Client: What surface does this minibinder cover on its target, a thioesterase domain-containing protein?

The target sequence: MLLTHWRRPRVTPLGSSVLKMTVLPNDLDFNGHVNNGRYLTLADVGRMDFVLRSGAARVAWQHRALPIVGDAMAKFRRDLKPFQRFELHSRLLGWDDKWTFLEHRFVRHGRVLGVVVIRGLFKAPEGVLAPDLFAEALGVDPVSPPLPAWLIEWNDSCEAMSRALRAEENGEAESAPSTLSAQGEM

The starting binder, 63 residues long: MTLRLSDDGKEVHVSSKNHEGVVQHMAEFLRRENPELSDEENEDFKKFFRKLMQAIQPDILNQ

Co-folded model of the target and the binder:
Amino acid sequence: MLLTHWRRPRVTPLGSSVLKMTVLPNDLDFNGHVNNGRYLTLADVGRMDFVLRSGAARVAWQHRALPIVGDAMAKFRRDLKPFQRFELHSRLLGWDDKWTFLEHRFVRHGRVLGVVVIRGLFKAPEGVLAPDLFAEALGVDPVSPPLPAWLIEWNDSCEAMSRALRAEENGEAESAPSTLSAQGEM
Amino acid sequence: MTLRLSDDGKEVHVSSKNHEGVVQHMAEFLRRENPELSDEENEDFKKFFRKLMQAIQPDILNQ
Repeated sequence: MLLTHWRRPRVTPLGSSVLKMTVLPNDLDFNGHVNNGRYLTLADVGRMDFVLRSGAARVAWQHRALPIVGDAMAKFRRDLKPFQRFELHSRLLGWDDKWTFLEHRFVRHGRVLGVVVIRGLFKAPEGVLAPDLFAEALGVDPVSPPLPAWLIEWNDSCEAMSRALRAEENGEAESAPSTLSAQGEM
Repeated sequence: MTLRLSDDGKEVHVSSKNHEGVVQHMAEFLRRENPELSDEENEDFKKFFRKLMQAIQPDILNQ
């Protein structure tokens, strides 16, 4: 059966899902290894499994909310080659008042080959659904687990990029902070 | 992209193809966990999951 992993019991919203995977290349690149972008595609599979088995997919369906990936970060440590077996570990790191953060670890022989971190949300016709709506619906404490410092810094950087892009669209360029004009020029 | 199980059922193999088999399997999971869903609700869930799959999958899957 295609999805034996989909028949496993529900995953608690703060737990981890594990998928055992082997990449079968449709087209190989000339270097004979999986493109770095493929990590994002594989992470999508893990995220979909986690969202379904945690119960979040039913909540999203009831609100007609679709997932939006706002940002992705990847750390590449070792090559993932076609035909290699690995485990994809997916878990919820936590959330703020708007964004949900998911981690996808690519594990082979006890080593982490790479990590993808996703910043996402669900958007319904009436607007963005707050993560605490999902926590309440799933019977989980609406207070997020503590977010690691690197994730908070990354979130701040994502917001800064969003502000810069909005400024460009409005005909403004985001300036570097000016310390010289603050010196009281004559 | 297509998800397939290995012959022993312990591995998921990823290939580039339409996701209809995955959508159907996910709908069957939801029905199993929520047996009160009508046939109409289950079909609505399949339609929703096609949209969810498209929203998650990057452009490299091209339909």

Consultant: It covers a largely hydrophobic patch and a neighbouring strand. The binder's helices lie over target Met48, Leu52, Trp61 and Pro67, with salt bridges to Arg58 and Arg64 at the rim. Its second strand pairs with the target backbone at Lys20 and Thr22. These structures, like every change in binding we discuss, are computed rather than measured.

Client: With the start as our reference, how would H13F/E36D change engagement with the target?

Consultant: Predicted engagement is about unchanged, so the reference stays. Binder His13 rests against target Thr22 and Leu24, whereas Phe13 finds no lasting partner. In a binder loop, the shorter Asp36 keeps the salt bridge that Glu36 makes with target Arg58, suggesting either acid serves.

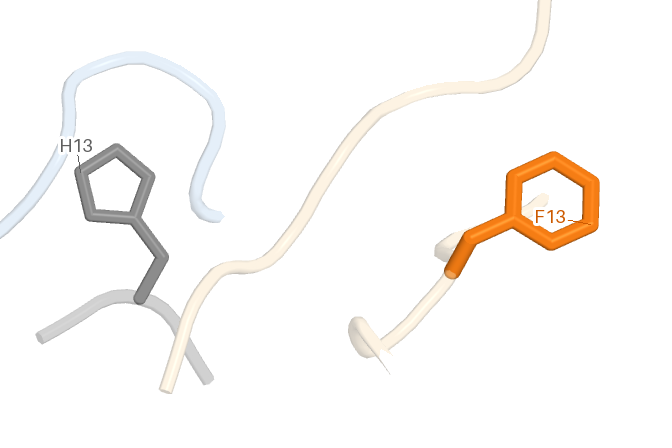
H13F, with the old binder laid onto the new pose, the old side chain gray and the new orange; target residues, blue elsewhere, are too distant to draw. Dashes in these pictures mark polar contacts in a single prediction; the discussion ignores those that don't recur across predictions.

Client: Is F48L a favourable change for binding?

Consultant: No, it is predicted to be strongly unfavourable. Phe48, on the binder's second helix, nestles among target Ala60, Trp61, Arg64, Ala65 and Leu66. The mutant cannot be placed reliably, so its contacts are unknown. Leucine is still hydrophobic, but probably cannot fill that site as a broad, flat ring does.

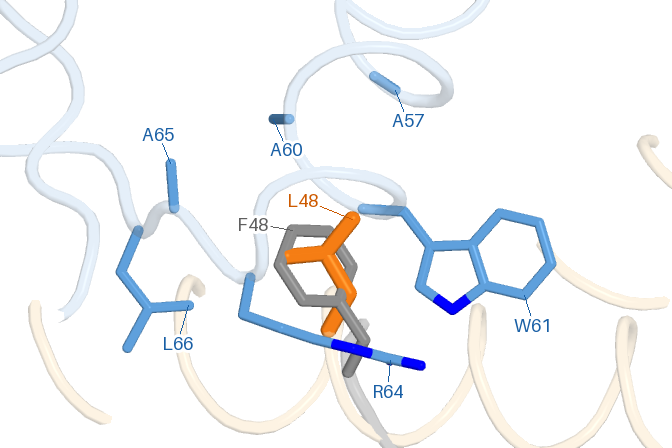
F48L laid onto the reference pose, among target Ala60, Trp61, Arg64, Ala65 and Leu66.

Client: Describe how the F29Q/F48I mutant binds compared with the reference.

Consultant: It is expected to bind far more weakly, and its position on the target is uncertain. The binder gives up both the Phe48 ring and that of Phe29, which reaches from the first helix to target Leu52 and Arg53. Either loss could matter, and this mutant cannot separate them.

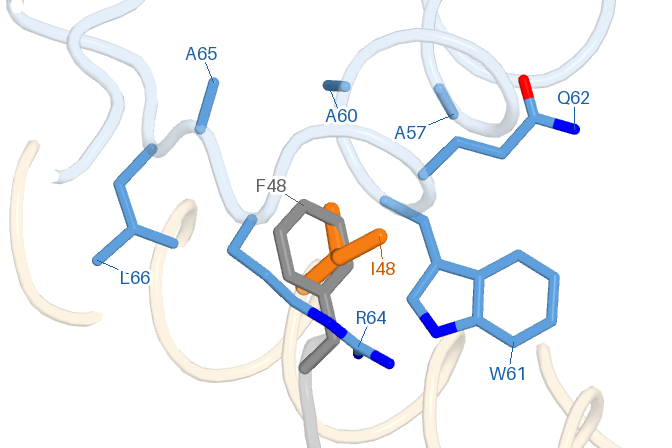
F48I laid onto the reference pose, near target Ala57, Trp61, Arg64 and Leu66.

Client: Is F45I/M53F likely to gain or lose affinity?

Consultant: It is predicted to lose affinity. On the reference's second helix, Phe45 touches target Trp61 and Met53 touches target Met48. The mutant has no trustworthy pose. Removing a ring beside Trp61, or forcing a rigid one against Met48, might spoil the fit, but neither edit is isolated.

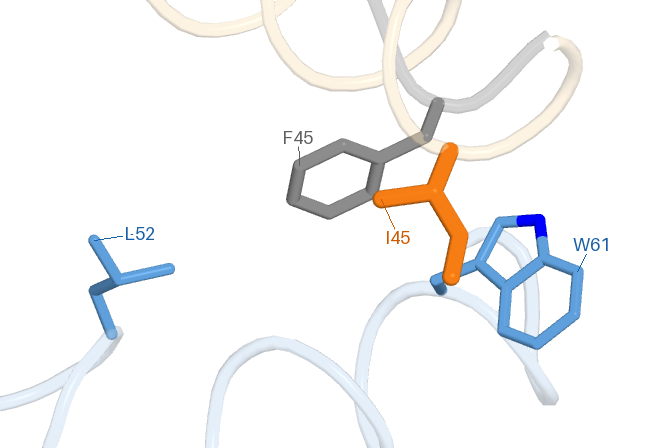
F45I with target Leu52 and Trp61.

Client: Is binding lower or higher after V22Q/L30N?

Consultant: Much lower, by prediction. Binder Val22 and Leu30, both on the first helix, only graze target Leu2 and Arg58 respectively, and no dependable pose emerges for the mutant. Such light contacts hardly explain the loss. Polar amides may instead disturb the binder's own hydrophobic packing.

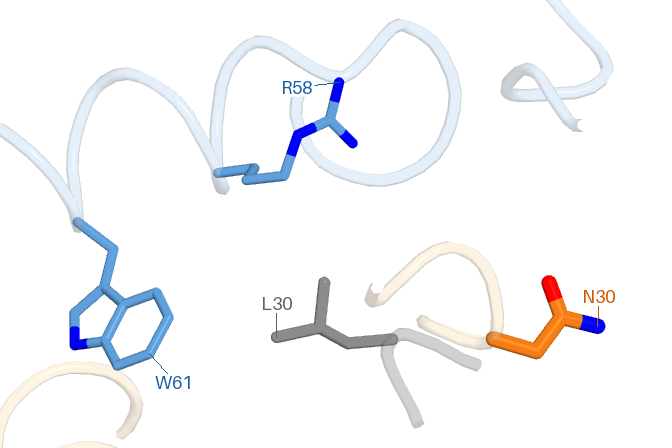
L30N with target Arg58 and Trp61.

Client: What would F48M do to engagement?

Consultant: It weakens modelled engagement, so the start remains the reference. The binder again loses the ring beside target Trp61 and Leu66, and where the methionine settles is unclear. It costs less than leucine, perhaps because it is longer and more flexible, but both single edits suggest this site prefers an aromatic ring.

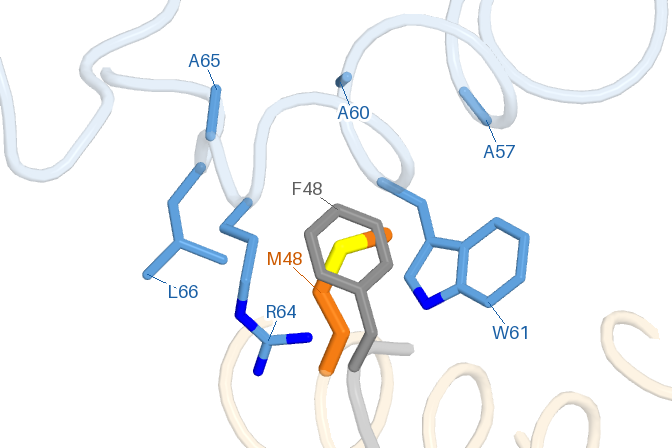
F48M among target Ala60, Trp61, Arg64, Ala65 and Leu66.

Client: Could you say whether S15N/F29Y is favourable?

Consultant: It is predicted to be neutral and is not kept. Binder Tyr29 meets target Leu52 and Arg53 as Phe29 does, so the hydroxyl seems tolerated. Loop residue Ser15 skims target Leu24 and Asn26, while Asn15 holds no steady contact. The binder shifts, gaining contacts at its N-terminus but losing the backbone bond from its Val12 to target Lys20.

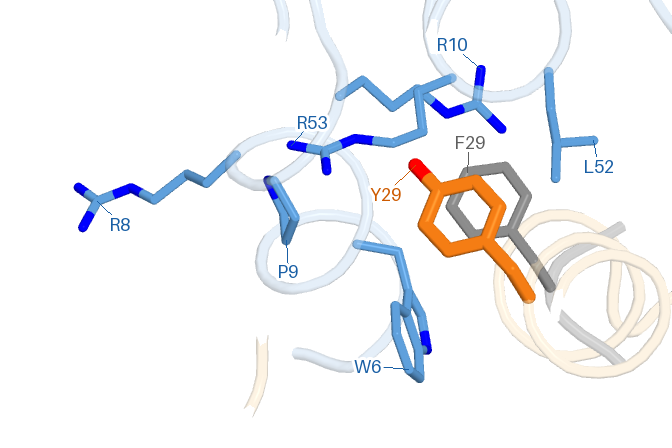
F29Y with target Trp6, Pro9, Arg10, Leu52 and Arg53.

Client: How does the S6E/M26Y mutant compare with the reference?

Consultant: It is predicted to bind far more tightly and becomes the reference. On the binder's first strand, Ser6 has no stable partner, but Glu6 pairs with the backbone of target Lys20 and forms a salt bridge with Arg85. Binder Val12 and Glu11 give up those roles as the pose shifts, and binder Thr2 gains a backbone bond to target Leu24.

On the first helix, Tyr26 keeps Met26's contacts with target Met48 and Leu52, leaves Trp6, and hydrogen-bonds to Asp49. Tyrosine plausibly suits a greasy patch bordered by an acid, though the credit belongs to the pair of edits.

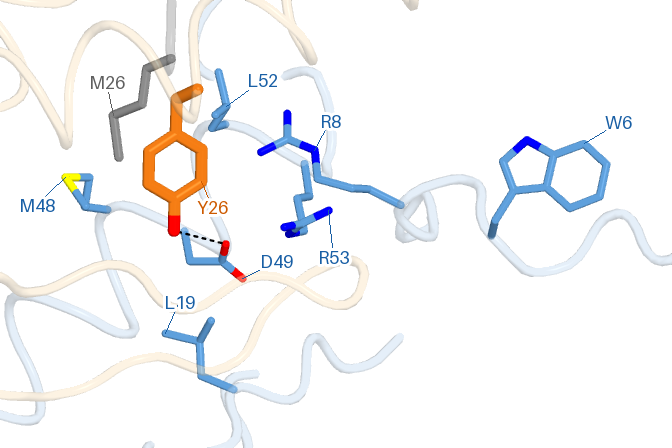
M26Y with target Trp6, Met48, Asp49 and Leu52.

Client: Assess whether H13I/Q57L gains or loses affinity.

Consultant: It gains computed affinity, and both edits carry forward. Binder His13 by now only brushes target Leu24, and Ile13 makes no persistent contact. Leu57, just past the second helix, touches the same target residues as Gln57: Asp44, Val45 and Met48. No new contact explains the gain, although leucine may better match the valine and methionine.

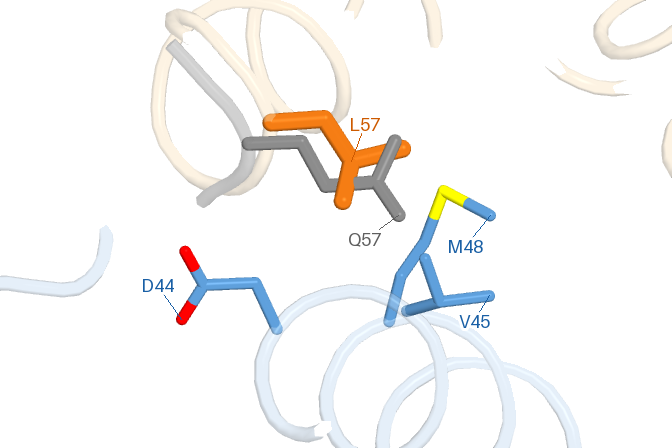
Q57L with target Asp44, Val45 and Met48.

Client: Does E33Q/E41I leave binding higher or lower?

Consultant: Predicted binding is far lower, so both edits are dropped. Unlike Glu33, binder Gln33 touches target Trp6 and hydrogen-bonds to its backbone. On the second helix, Ile41 loses Glu41's faint contact with target Trp61. The pose shifts, separating binder Met1 from target Val23 and binder Leu5 from target Val45. That rearrangement may cost more than the new bond returns.

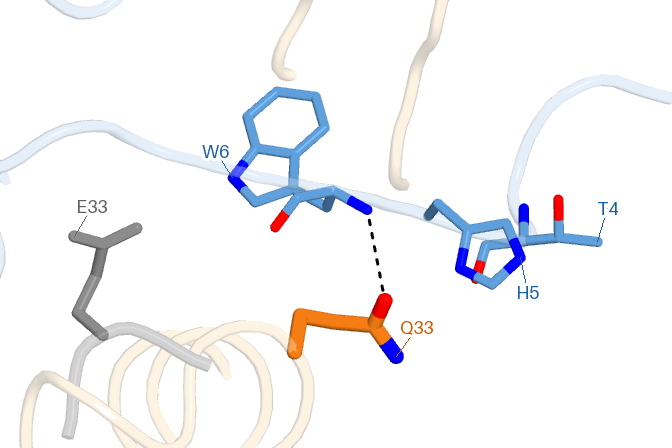
E33Q, with the old binder laid onto the new pose, beside target Thr4, His5 and Trp6.

Client: How would D7L alter engagement?

Consultant: It strengthens predicted engagement and joins the reference. Asp7, on the binder's first strand, forms a salt bridge with target Arg53 but also sits near the negative Asp49. Leu7 has neither interaction and lightly touches target Leu19, while binder Glu6 switches its salt bridge from target Arg85 to Lys20. Relief of charge repulsion is a reasonable explanation: a salt bridge may not be worth keeping next to a like charge.

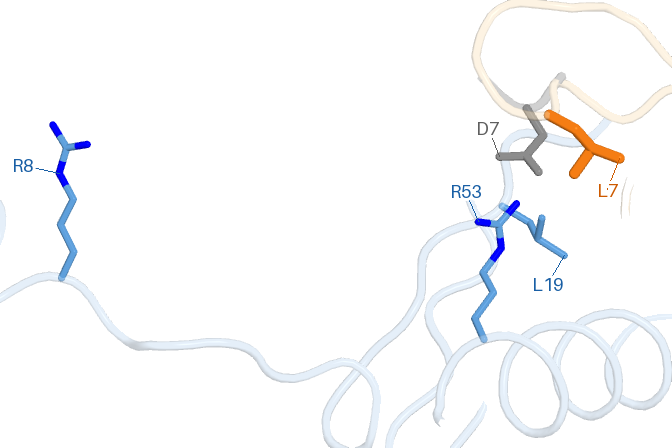
D7L with target Arg8, Leu19 and Arg53.

Client: Would V14L/L30F be a favourable change?

Consultant: Yes, the prediction is favourable, and this mutant becomes the reference. On the binder's second strand, Leu14 reaches target Val45, where Val14 has no regular contact. Binder Leu30 only grazes target Leu52, whereas Phe30 lies against Arg58 and Trp61. Both larger side chains appear to fill spare room, though their separate contributions are unknown.

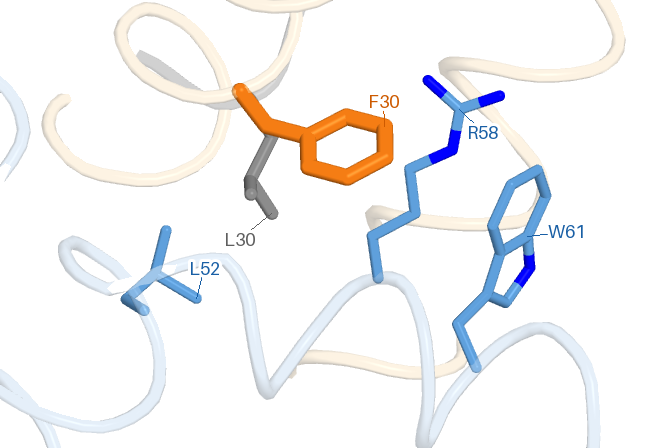
L30F with target Leu52, Arg58 and Trp61.

Client: Describe how the I60L mutant binds relative to that reference.

Consultant: It is expected to bind about equally well and is not adopted. Either isomer, on the binder's third helix, rests on target Thr41, so branching seems to matter little here. Binder Leu57 loses contact with target Met48, while binder Asp59 is no longer close to the like charge of target Asp44.

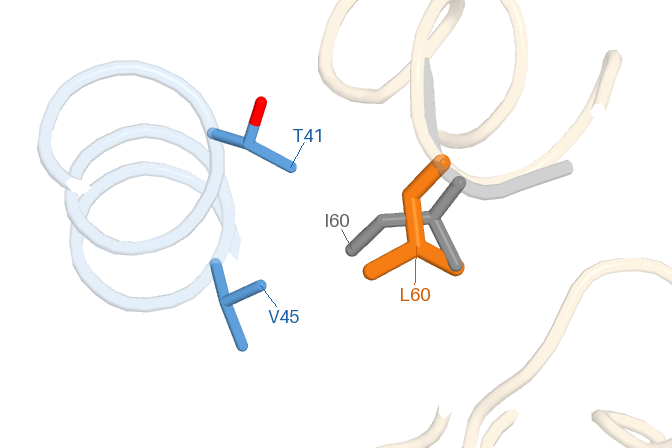
I60L with target Thr41 and Val45.

Client: Should T2F/F45W gain or lose affinity?

Consultant: Likely neither; predicted affinity holds, and the reference stays. Binder Phe2 retains Thr2's backbone bond and packing with target Leu24, and also reaches Asn26. Binder Trp45 meets target Leu52, Ala57 and Trp61, just as Phe45 does. The extra bulk seems to be accommodated without benefit.

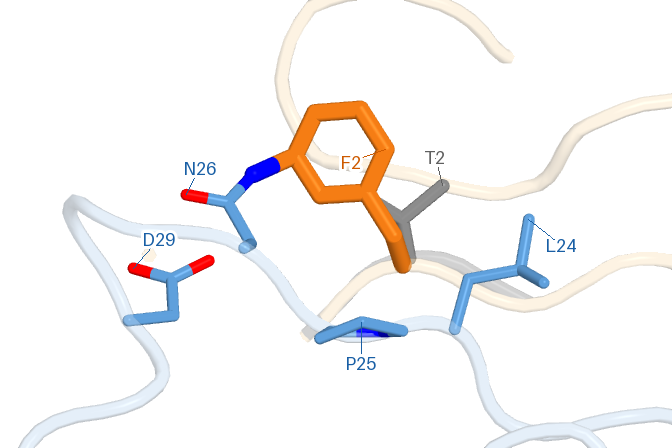
T2F with target Leu24, Pro25, Asn26 and Asp29.

Client: Is binding lower or higher after L5I?

Consultant: Neither; it is computed to be essentially the same, so Leu5 stays. This first-strand binder residue touches target Met21 and Val45, while Ile5 keeps only Met21. The lost contact may be dispensable because other binder residues also cover Val45.

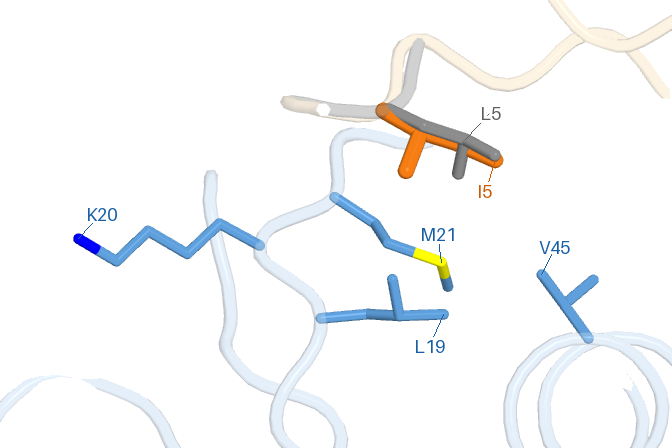
L5I with target Leu19, Lys20, Met21 and Val45.

Client: Which design ranks best overall?

Consultant: The one carrying S6E/D7L/H13I/V14L/M26Y/L30F/Q57L. Its predicted binding is far better than the start's, and its interface is modelled with confidence.

Its sequence: MTLRLELDGKEVILSSKNHEGVVQHYAEFFRRENPELSDEENEDFKKFFRKLMQAILPDILNQ

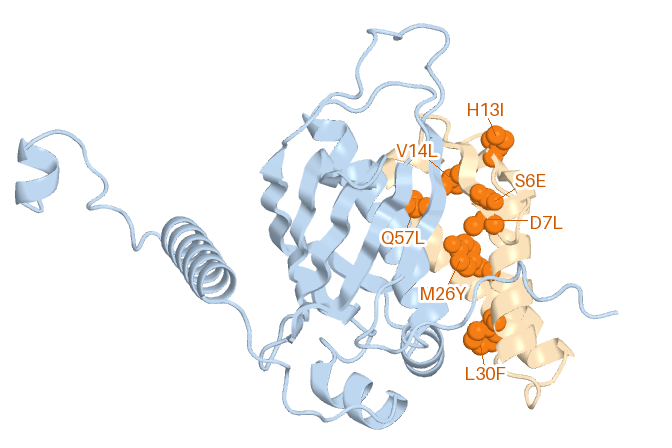
The whole final complex, with the target pale blue, the binder pale orange and side chains that differ from the start as orange spheres.

Client: What does this target want from a binder?

Consultant: The predictions favour a paired strand beside a broad hydrophobic face. Binder Thr2, Arg4 and Glu6 make backbone bonds with target Leu24, Thr22 and Lys20, while binder Leu3 and Leu5 cover target Met21. Around target Trp61 they favour aromatic rings: most clearly binder Phe48, with paired edits supporting Phe30 and either phenylalanine or tryptophan at 45.

Near target Asp49, they favour leucine over aspartate at binder position 7. Paired edits also support a hydrogen-bonding tyrosine at 26, and leucines at 14 and 57 against target Val45. At the rim, binder Glu36 and Asp44 supply acids for target Arg58 and Arg64.

The predictions argue against aliphatic replacements for binder Phe48, polar residues at 22 and 30 together, and the combinations F45I/M53F and E33Q/E41I.